Nanobody design against the flavin reductase RutF

Target, the Micromonospora flavin reductase (DIM6/NTAB) family NADH-FMN oxidoreductase RutF: MDEDDLSVPHRPDTGWLCADCARPWPCPIFRGRLRILYHRESDKLVTFMEHFRERAAEELTDLSPAEIEARFLGWISDPPPRRRLRSI

Starting nanobody, numbered sequentially like the target: QVQLQESGGGLVQAGGSLRLSCAASERTFIFFDVGWFRQAPGREREFLAQINAAGTRTYYAESVKDRTTISRDNAKNTVYLEMNNLNADDTGIYFCAATLFPTVGKESRFDYWGQGTQVTVSS

Co-folded model of the target and the binder:
Amino acid sequence: MDEDDLSVPHRPDTGWLCADCARPWPCPIFRGRLRILYHRESDKLVTFMEHFRERAAEELTDLSPAEIEARFLGWISDPPPRRRLRSI
Amino acid sequence: QVQLQESGGGLVQAGGSLRLSCAASERTFIFFDVGWFRQAPGREREFLAQINAAGTRTYYAESVKDRTTISRDNAKNTVYLEMNNLNADDTGIYFCAATLFPTVGKESRFDYWGQGTQVTVSS
């Protein structure tokens, strides 16, 4: 029941958790927003997320480069979870 | 990649007004809060104003809130800063910056910065 309320911003806090849902950012809701905005433009989505991967790598020093890459970029090539997503 | 460009700077008379624009080329701009900062020669960069992504909340530094207005037009991917009753202390380079973080005026959390536009106030 993950209804996407666009008035809720789903932004990263200083620890890179979603400030609204406490999941690792980018949270599932924000990922969905980005997939809609970058529909059929995943190269641009990768470019957008790469900026945040680089910044997070400087701040999340407990995570390996591979863990950072999987978290910030790895989800872009995965299909969205169709059984658990609600229409936006 | 969000690219920001300030415009509207230049020479203005004391007592006059300025209107600066901050234009973005990327659609993701709609997710960002935008702030305006300035840096006078020999001084630290200071926060002036911030507007949330939706344009429904504004924040102002106390020193300028009585003469400053921030607004945005998301259809044009643009944020505006108006400042009235200018004086020589308003001379400096004015920057717009964008953040996804839930913060107000914390410079280190603004990831995208414009080049800056010079404002010079003459008497």
């Amino acid at each position: 029941m993950d209804e996407d309320d666009l008035s809720v911003p789903h932004r990263p806090d200083t620890g890179w958790l979603c400030a609204d849902c406490a999941r690792p950012w980018p949270c599932p809701i924000f990922r969905g927003r980005l997939r809609i905005l970058y529909h059929r433009e995943s190269d641009k989505l990768v470019t957008f997320m790469e900026h945040f991967r680089e910044r997070a790598a400087e701040e999340l020093t407990d995570l390996s480069p591979a863990e950072i890459e999987a978290r910030f970029l790895g989800w872009i090539s995965d299909p969205p979870p169709r059984r658990r997503l609600r229409s936006i | 990649q969000v690219q920001l460009q300030e415009s509207g700077g230049g020479l203005v008379q004391a007592g006059g007004s300025l209107r600066l624009s901050c234009a973005a080329s990327e659609r993701t701009f709609i997710f960002f809060d935008v702030g305006w900062f300035r840096q006078a020669p020999g001084r630290e960069r200071e926060f002036l104003a911030q507007i949330n992504a939706a344009g429904t909340r504004t924040y102002y530094a106390e020193s300028v809130k009585d003469r400053t207005t921030i607004s945005r037009d998301n259809a044009k991917n643009t944020v505006y800063l108006e400042m009235n009753n200018l004086n020589a202390d308003d001379t400096g380079i004015y920057f717009c910056a964008a953040t996804l973080f839930p913060t107000v005026g914390k410079e280190s959390r603004f990831d995208y910065w414009g080049q800056g536009t010079q404002v010079t106030v003459s008497s």

All structures here, and all gains, losses and ties in binding, are computed rather than measured.

1. Problem: The binder's R27 (CDR1) touches target L37 and forms a salt bridge with E41. Its L100 (CDR3) lies against target P12, W25 and F52 and hydrogen-bonds through its backbone to R11. Relative to the starting sequence, is R27Y+L100V predicted to bind more tightly or more loosely? Solution: More loosely. Y27 keeps L37 but loses the salt bridge, and the shorter V100 no longer reaches W25, while the R11 bond passes to binder F101. Either loss could be responsible.

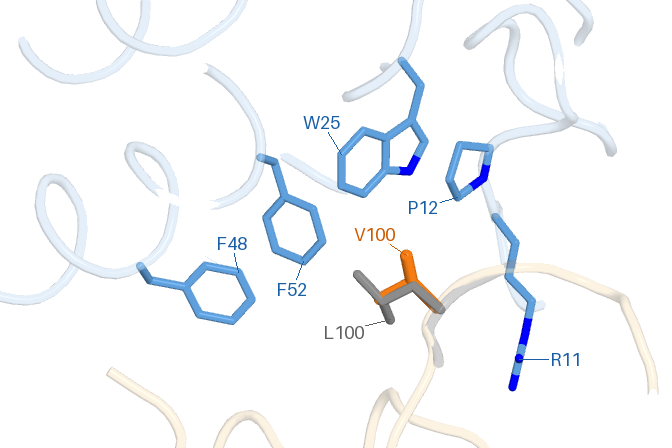
L100V near target R11, P12, W25 and F52, with the old side chain gray, the new one orange and target residues blue. Throughout, dashed lines are the polar contacts of just the one model drawn; a bond that most other predictions lack is treated as absent in the text.

2. Problem: The binder's A54 (CDR2) has no steady target contact, and its T99 (CDR3) only grazes target R11. Does A54L+T99I improve predicted binding? Solution: Yes, it improves, and this candidate becomes the parent sequence. L54 reaches target L6 and S7. I99 still only grazes R11, but binder L100, F101 and R109 gain contacts with target R11, T14 and R55, respectively. Added nonpolar surface and a better-seated CDR3 may both help.

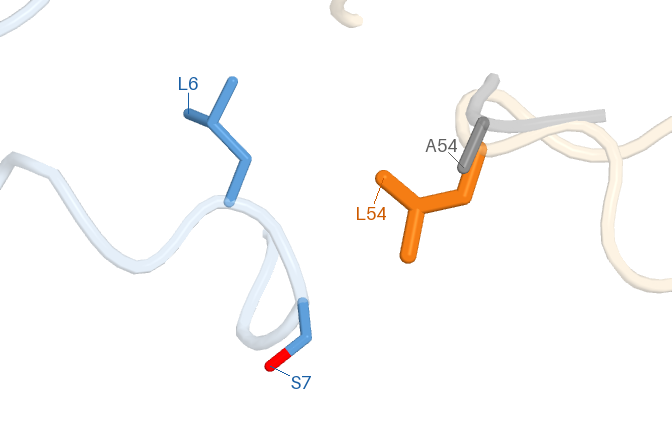
A54L beside target L6 and S7.

3. Problem: The binder's F31 (CDR1) rests on target F30, R33 and L37, and its L54 on target L6 and S7. Is the computed effect of F31P+L54D enhancing, neutral or detrimental? Solution: Strongly detrimental. P31 keeps F30 but trades R33 and L37 for P9 and R11, while D54 has no steady contact. Binder F32 also loses target F52. Removing two hydrophobic side chains probably costs more than the rearranged loop recovers.

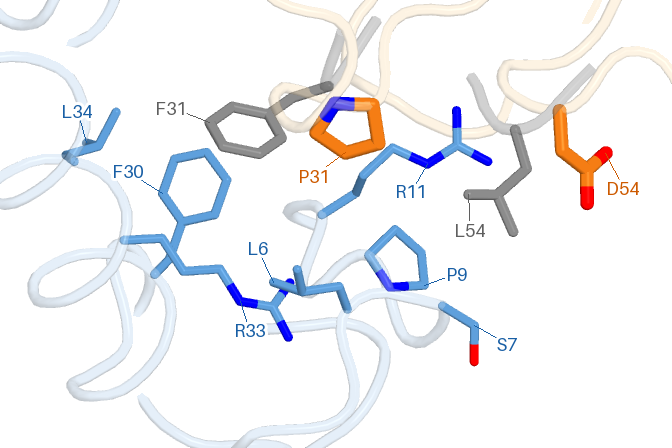
F31P+L54D with target L6, S7, P9, R11, F30 and R33.

4. Problem: The binder's I99 skims target R11. Its D111 (CDR3) touches target H51 and F52, with a hydrogen bond to H51 and a salt bridge to R55. Is I99T+D111E predicted to retain less affinity than the parent sequence? Solution: Yes, it retains less. E111 keeps both polar links but leaves F52. The three CDR3 contacts gained in candidate 2 also vanish, hinting that isoleucine at 99 supports the loop indirectly.

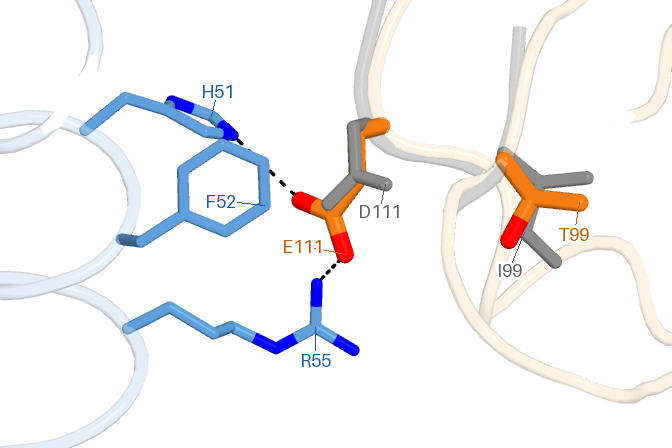
I99T+D111E with target H51, F52 and R55.

5. Problem: The backbone of binder S108 (CDR3) hydrogen-bonds to target R55, while binder D111 engages target H51, F52 and R55. Is S108G+D111E a tighter or looser binder in the model? Solution: Looser. G108 has no steady contact, and E111 keeps its polar links but packs less against H51. Glycine may loosen the loop, and glutamate's extra carbon may spoil a snug fit.

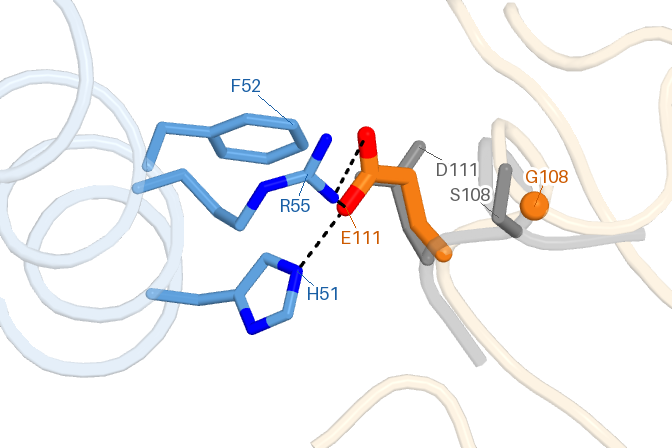
S108G+D111E with target H51, F52 and R55.

6. Problem: The binder's L54 meets target L6 and S7, and its F101 (CDR3) covers target P12, D13, T14 and W16. Is binding expected to improve with L54W+F101L? Solution: No, it declines. W54 keeps both neighbors and adds a hydrogen bond to the S7 backbone, but L101 loses W16. That lost contact plausibly outweighs the new bond, though neither swap is tried alone.

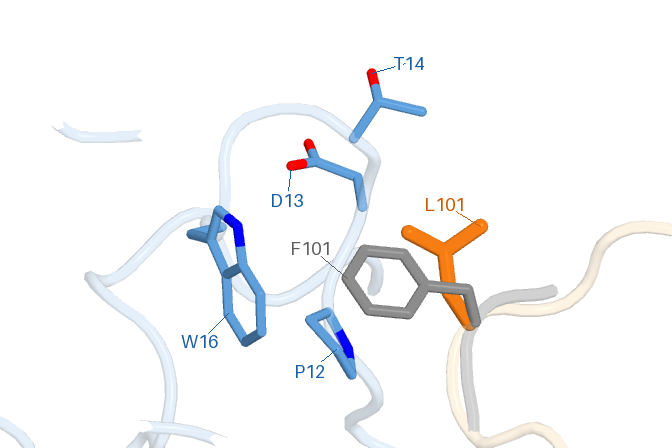
F101L near target P12, D13, T14 and W16.

7. Problem: In CDR3, the binder's P102 only brushes target R11 and P12, and its T103 makes no steady contact. How does P102V+T103V affect modelled affinity: is it enhancing, neutral or detrimental? Solution: Enhancing, so this becomes the parent sequence. V102 nestles against target R11 and A19 and forms a backbone-to-backbone hydrogen bond with P12. Valine has the backbone NH that proline lacks, which likely permits this bond. V103 remains out of contact, and its contribution is unclear.

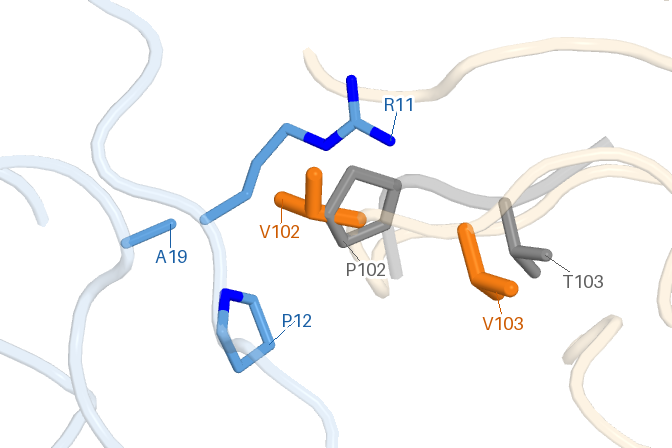
P102V+T103V with target R11, P12 and A19.

8. Problem: The binder's F101 now touches target P12, D13, W16 and R55, and its D111 holds target H51, F52 and R55. Does F101Y+D111G keep less predicted affinity than the parent sequence? Solution: Yes, far less. Y101 retains only W16, and G111 scarcely reaches H51. Binder R109 also loses its backbone bond to target R55. Removing the carboxylate that links H51 and R55 is a likely cause, alongside the reduced packing at 101.

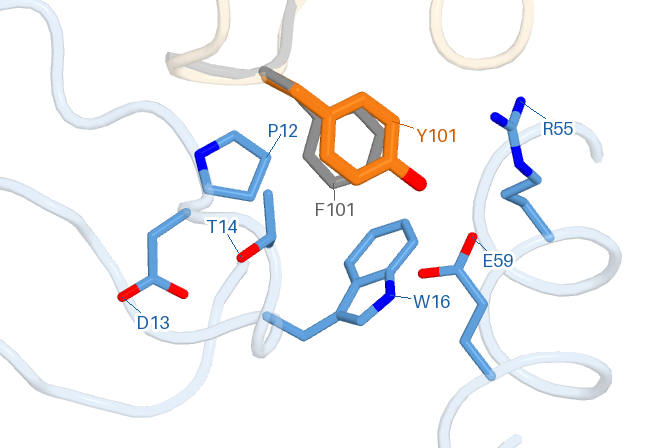
F101Y among target P12, D13, T14, W16, R55 and E59.

9. Problem: In CDR1, the binder's F31 sits on target F30, R33, L34 and L37, and its F32 on target F48 and F52. Should F31H+F32Y bind more tightly or more loosely, by computation? Solution: Much more loosely. Both new rings make only glancing contacts. These helical surfaces are largely hydrophobic and probably offer little to repay the burial of a polar imidazole or hydroxyl.

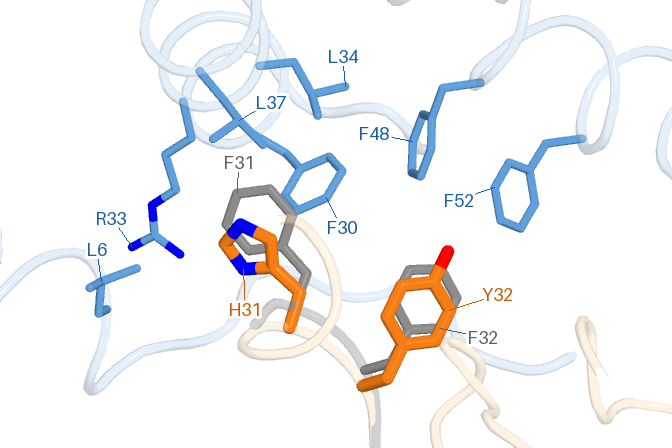
F31H+F32Y with target F30, R33, L34, L37, F48 and F52.

10. Problem: The binder's F32 lies on target F48 and F52. Its R109 (CDR3) touches target T14, pairs with E59, and makes a backbone bond to the like-charged R55. Does F32E+R109I give better predicted binding? Solution: No, binding falls sharply. E32 only grazes F48, and I109 only grazes R55. A charge facing aromatic rings and the loss of the E59 salt bridge are both plausible penalties.

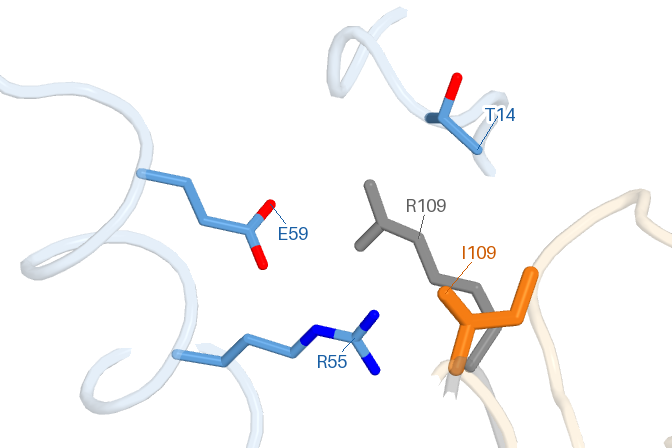
R109I near target T14, R55 and E59.

11. Problem: The binder's F31 covers target F30, R33, L34 and L37, while its R109 engages target T14, R55 and E59. Would the model class F31N+R109N as enhancing, neutral or detrimental? Solution: Detrimental. N31 keeps only F30, and binder R27 and T28 slip off target L37. N109 preserves the backbone bond to R55 but loses T14 and E59. Asparagine seems too polar for the first site and lacks the charge for the second.

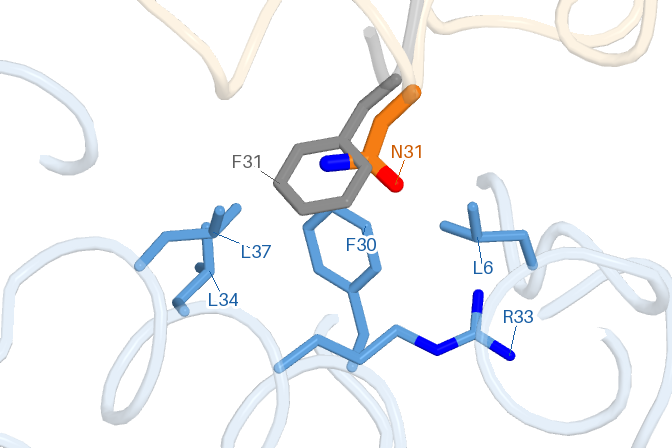
F31N near target F30, R33, L34 and L37.

12. Problem: The binder's F101 contacts target P12, D13, W16 and R55, and its R109 contacts target T14, R55 and E59. Is F101K+R109K computed to retain less affinity than the parent sequence? Solution: No, it holds more and becomes the parent sequence. K101 runs along target P12, T14 and W16, hydrogen-bonds to the T14 backbone, bonds through its own backbone to R11, and pairs with E59. K109 keeps only the E59 salt bridge, while binder F110 takes over the backbone bond to R55. Lysine plausibly suits 101 because its carbon chain packs while its tip finds polar partners, though the swaps share the credit.

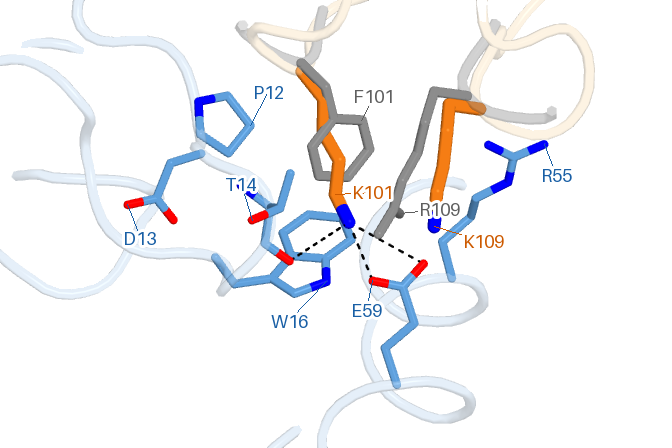
F101K+R109K with target P12, T14, W16, R55 and E59.

13. Problem: The binder's L54 now touches only target S7, and its F110 (CDR3) meets target R55 through a backbone bond. Is L54M+F110Q predicted to be tighter or looser? Solution: Far looser. M54 keeps S7, but Q110 has no steady contact. Binder L100 and K101 lose contacts with target R11, and binder D111 packs less against target H51. These scattered losses suggest that F110 helps shape CDR3.

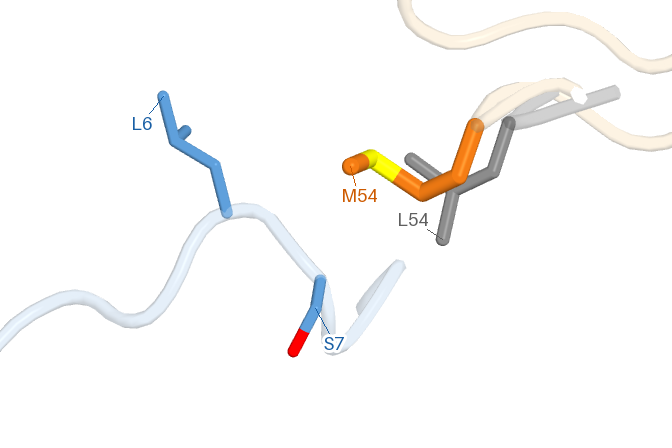
L54M beside target L6 and S7.

14. Problem: The binder's T28 (CDR1) fits against target L37, Y38 and F48, and its Y112 (CDR3) against target H51. Does modelled binding improve with T28L+Y112W? Solution: No, it declines. W112 adds target F48 and F52, but L28 retains only F48. The larger side chains, both now on F48, may be hard to accommodate together.

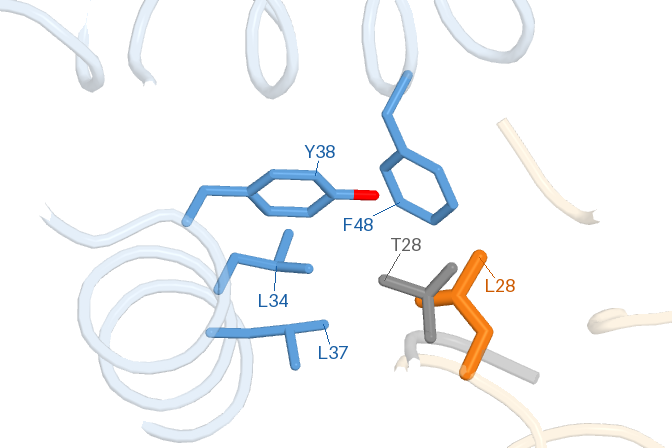
T28L near target L34, L37, Y38 and F48.

15. Problem: The binder's T28 touches target L37, Y38 and F48, and its F31 touches target F30, R33 and L37. Is the predicted effect of T28V+F31L enhancing, neutral or detrimental? Solution: About neutral, and the parent sequence stays. V28, shaped like threonine, keeps all three neighbors, while L31 keeps F30 and L37. Target R33 drops out of contact, and binder K109 loses its salt bridge to target E59. Preserved hydrophobic packing appears to be enough here.

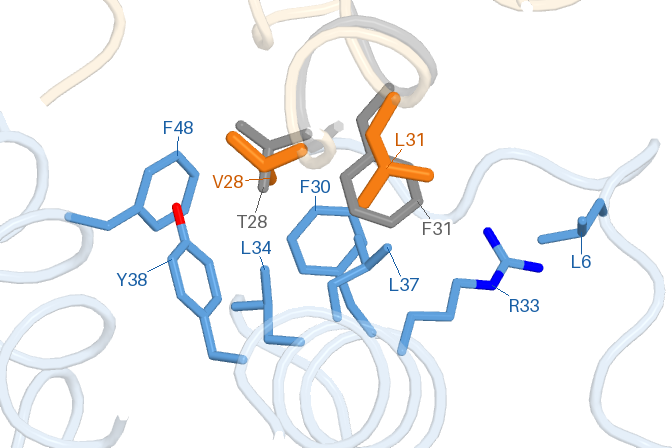
T28V+F31L with target F30, R33, L37, Y38 and F48.

16. Problem: The binder's T28 leans on target L37, Y38 and F48. Its L100 sits among target R11, P12, W25, F30 and F52, with a backbone bond to R11. Is T28G+L100F expected to retain less affinity? Solution: Yes, much less. G28 exchanges its packing for a backbone bond to Y38. F100 keeps leucine's contacts, but binder D33 and K101 lose contacts with target R11, and K101 also leaves P12. A gap at 28 and crowding at 100 could both contribute.

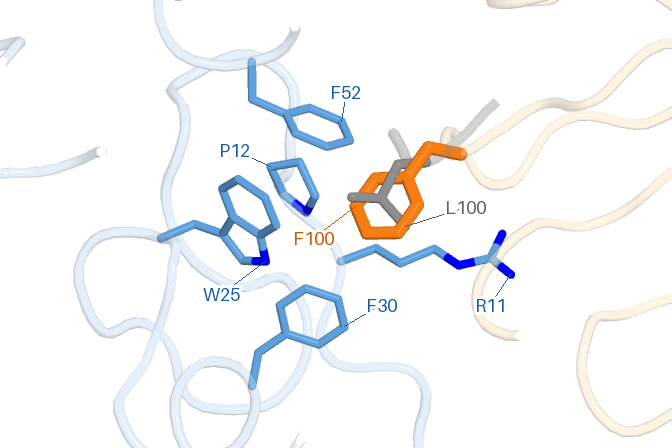
L100F among target R11, P12, W25, F30 and F52.

17. Problem: The binder's S108 now only skims target R55, to which the backbone of binder F110 is bonded. Does the model make S108G+F110T tighter or looser? Solution: Looser. Both new residues form backbone bonds to R55, and the only loss is between binder L100 and target F30. The contacts do little to explain this result, though the loop may be less well supported.

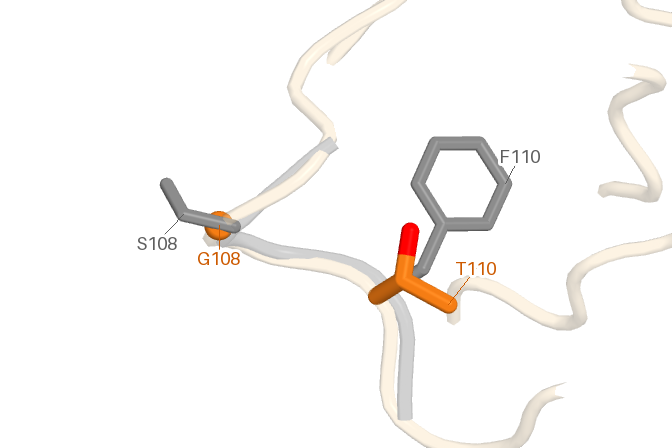
S108G+F110T, with no target residue close enough to be drawn.

18. Problem: The binder's T28 adjoins target L37, Y38 and F48, and its D111 touches target H51 and F52 and pairs with R55. Does T28L+D111R improve computed binding? Solution: No, it declines steeply. L28 keeps all three neighbors this time. R111 finds a salt bridge with target E54 but abandons H51 and F52 and brings positive charge beside R55, which also loses its bond to binder F110. Charge reversal is the likelier cause.

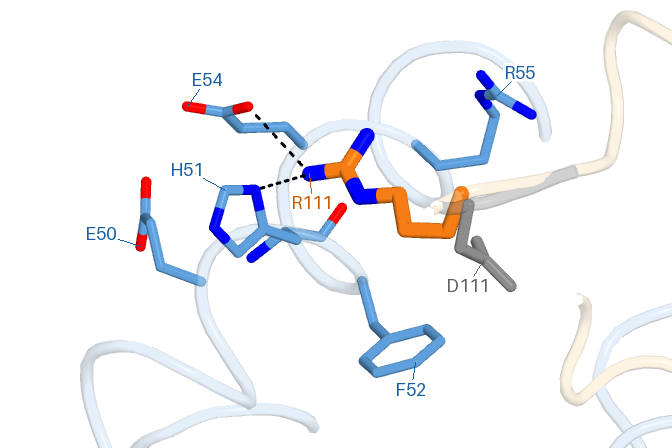
D111R near target H51, F52, E54 and R55.

The best design overall is candidate 12, which carries A54L+T99I+F101K+P102V+T103V+R109K. It is predicted to bind far better than the start, and its modelled interface is confident.

Final sequence: QVQLQESGGGLVQAGGSLRLSCAASERTFIFFDVGWFRQAPGREREFLAQINALGTRTYYAESVKDRTTISRDNAKNTVYLEMNNLNADDTGIYFCAAILKVVVGKESKFDYWGQGTQVTVSS

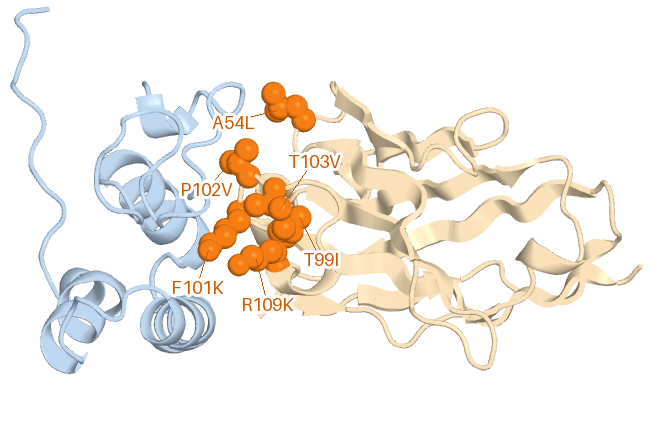
The final complex, with the target pale blue, the binder pale orange and side chains that differ from the start as orange spheres.

What does this target want from a binder? Swaps come in pairs, so single-position preferences are inferences. The predictions favor hydrophobic CDR1 cover on the target's helices: binder threonine or valine at 28 against L37, Y38 and F48, phenylalanine or leucine at 31 against F30 and L37, and phenylalanine at 32 against F48 and F52.

Along the target's N-terminal loop, they favor binder L54 beside S7, D33 paired with R11, and L100 between P12, W25 and F52. Binder K101 supplies both packing on W16 and a charge for E59, while V102 offers a backbone NH to P12. Further along CDR3, they favor binder D111 for target H51 and R55 and a positive residue at 109 near target E59, with I99 and F110 perhaps supporting the loop.

The predictions argue against polar residues at binder 31 and 32, glycine or leucine at 28, a smaller or bulkier residue at 100, glycine at 108, and polar replacements at 110. At 111, lengthening, removing or reversing the negative side chain accompanies a predicted loss every time.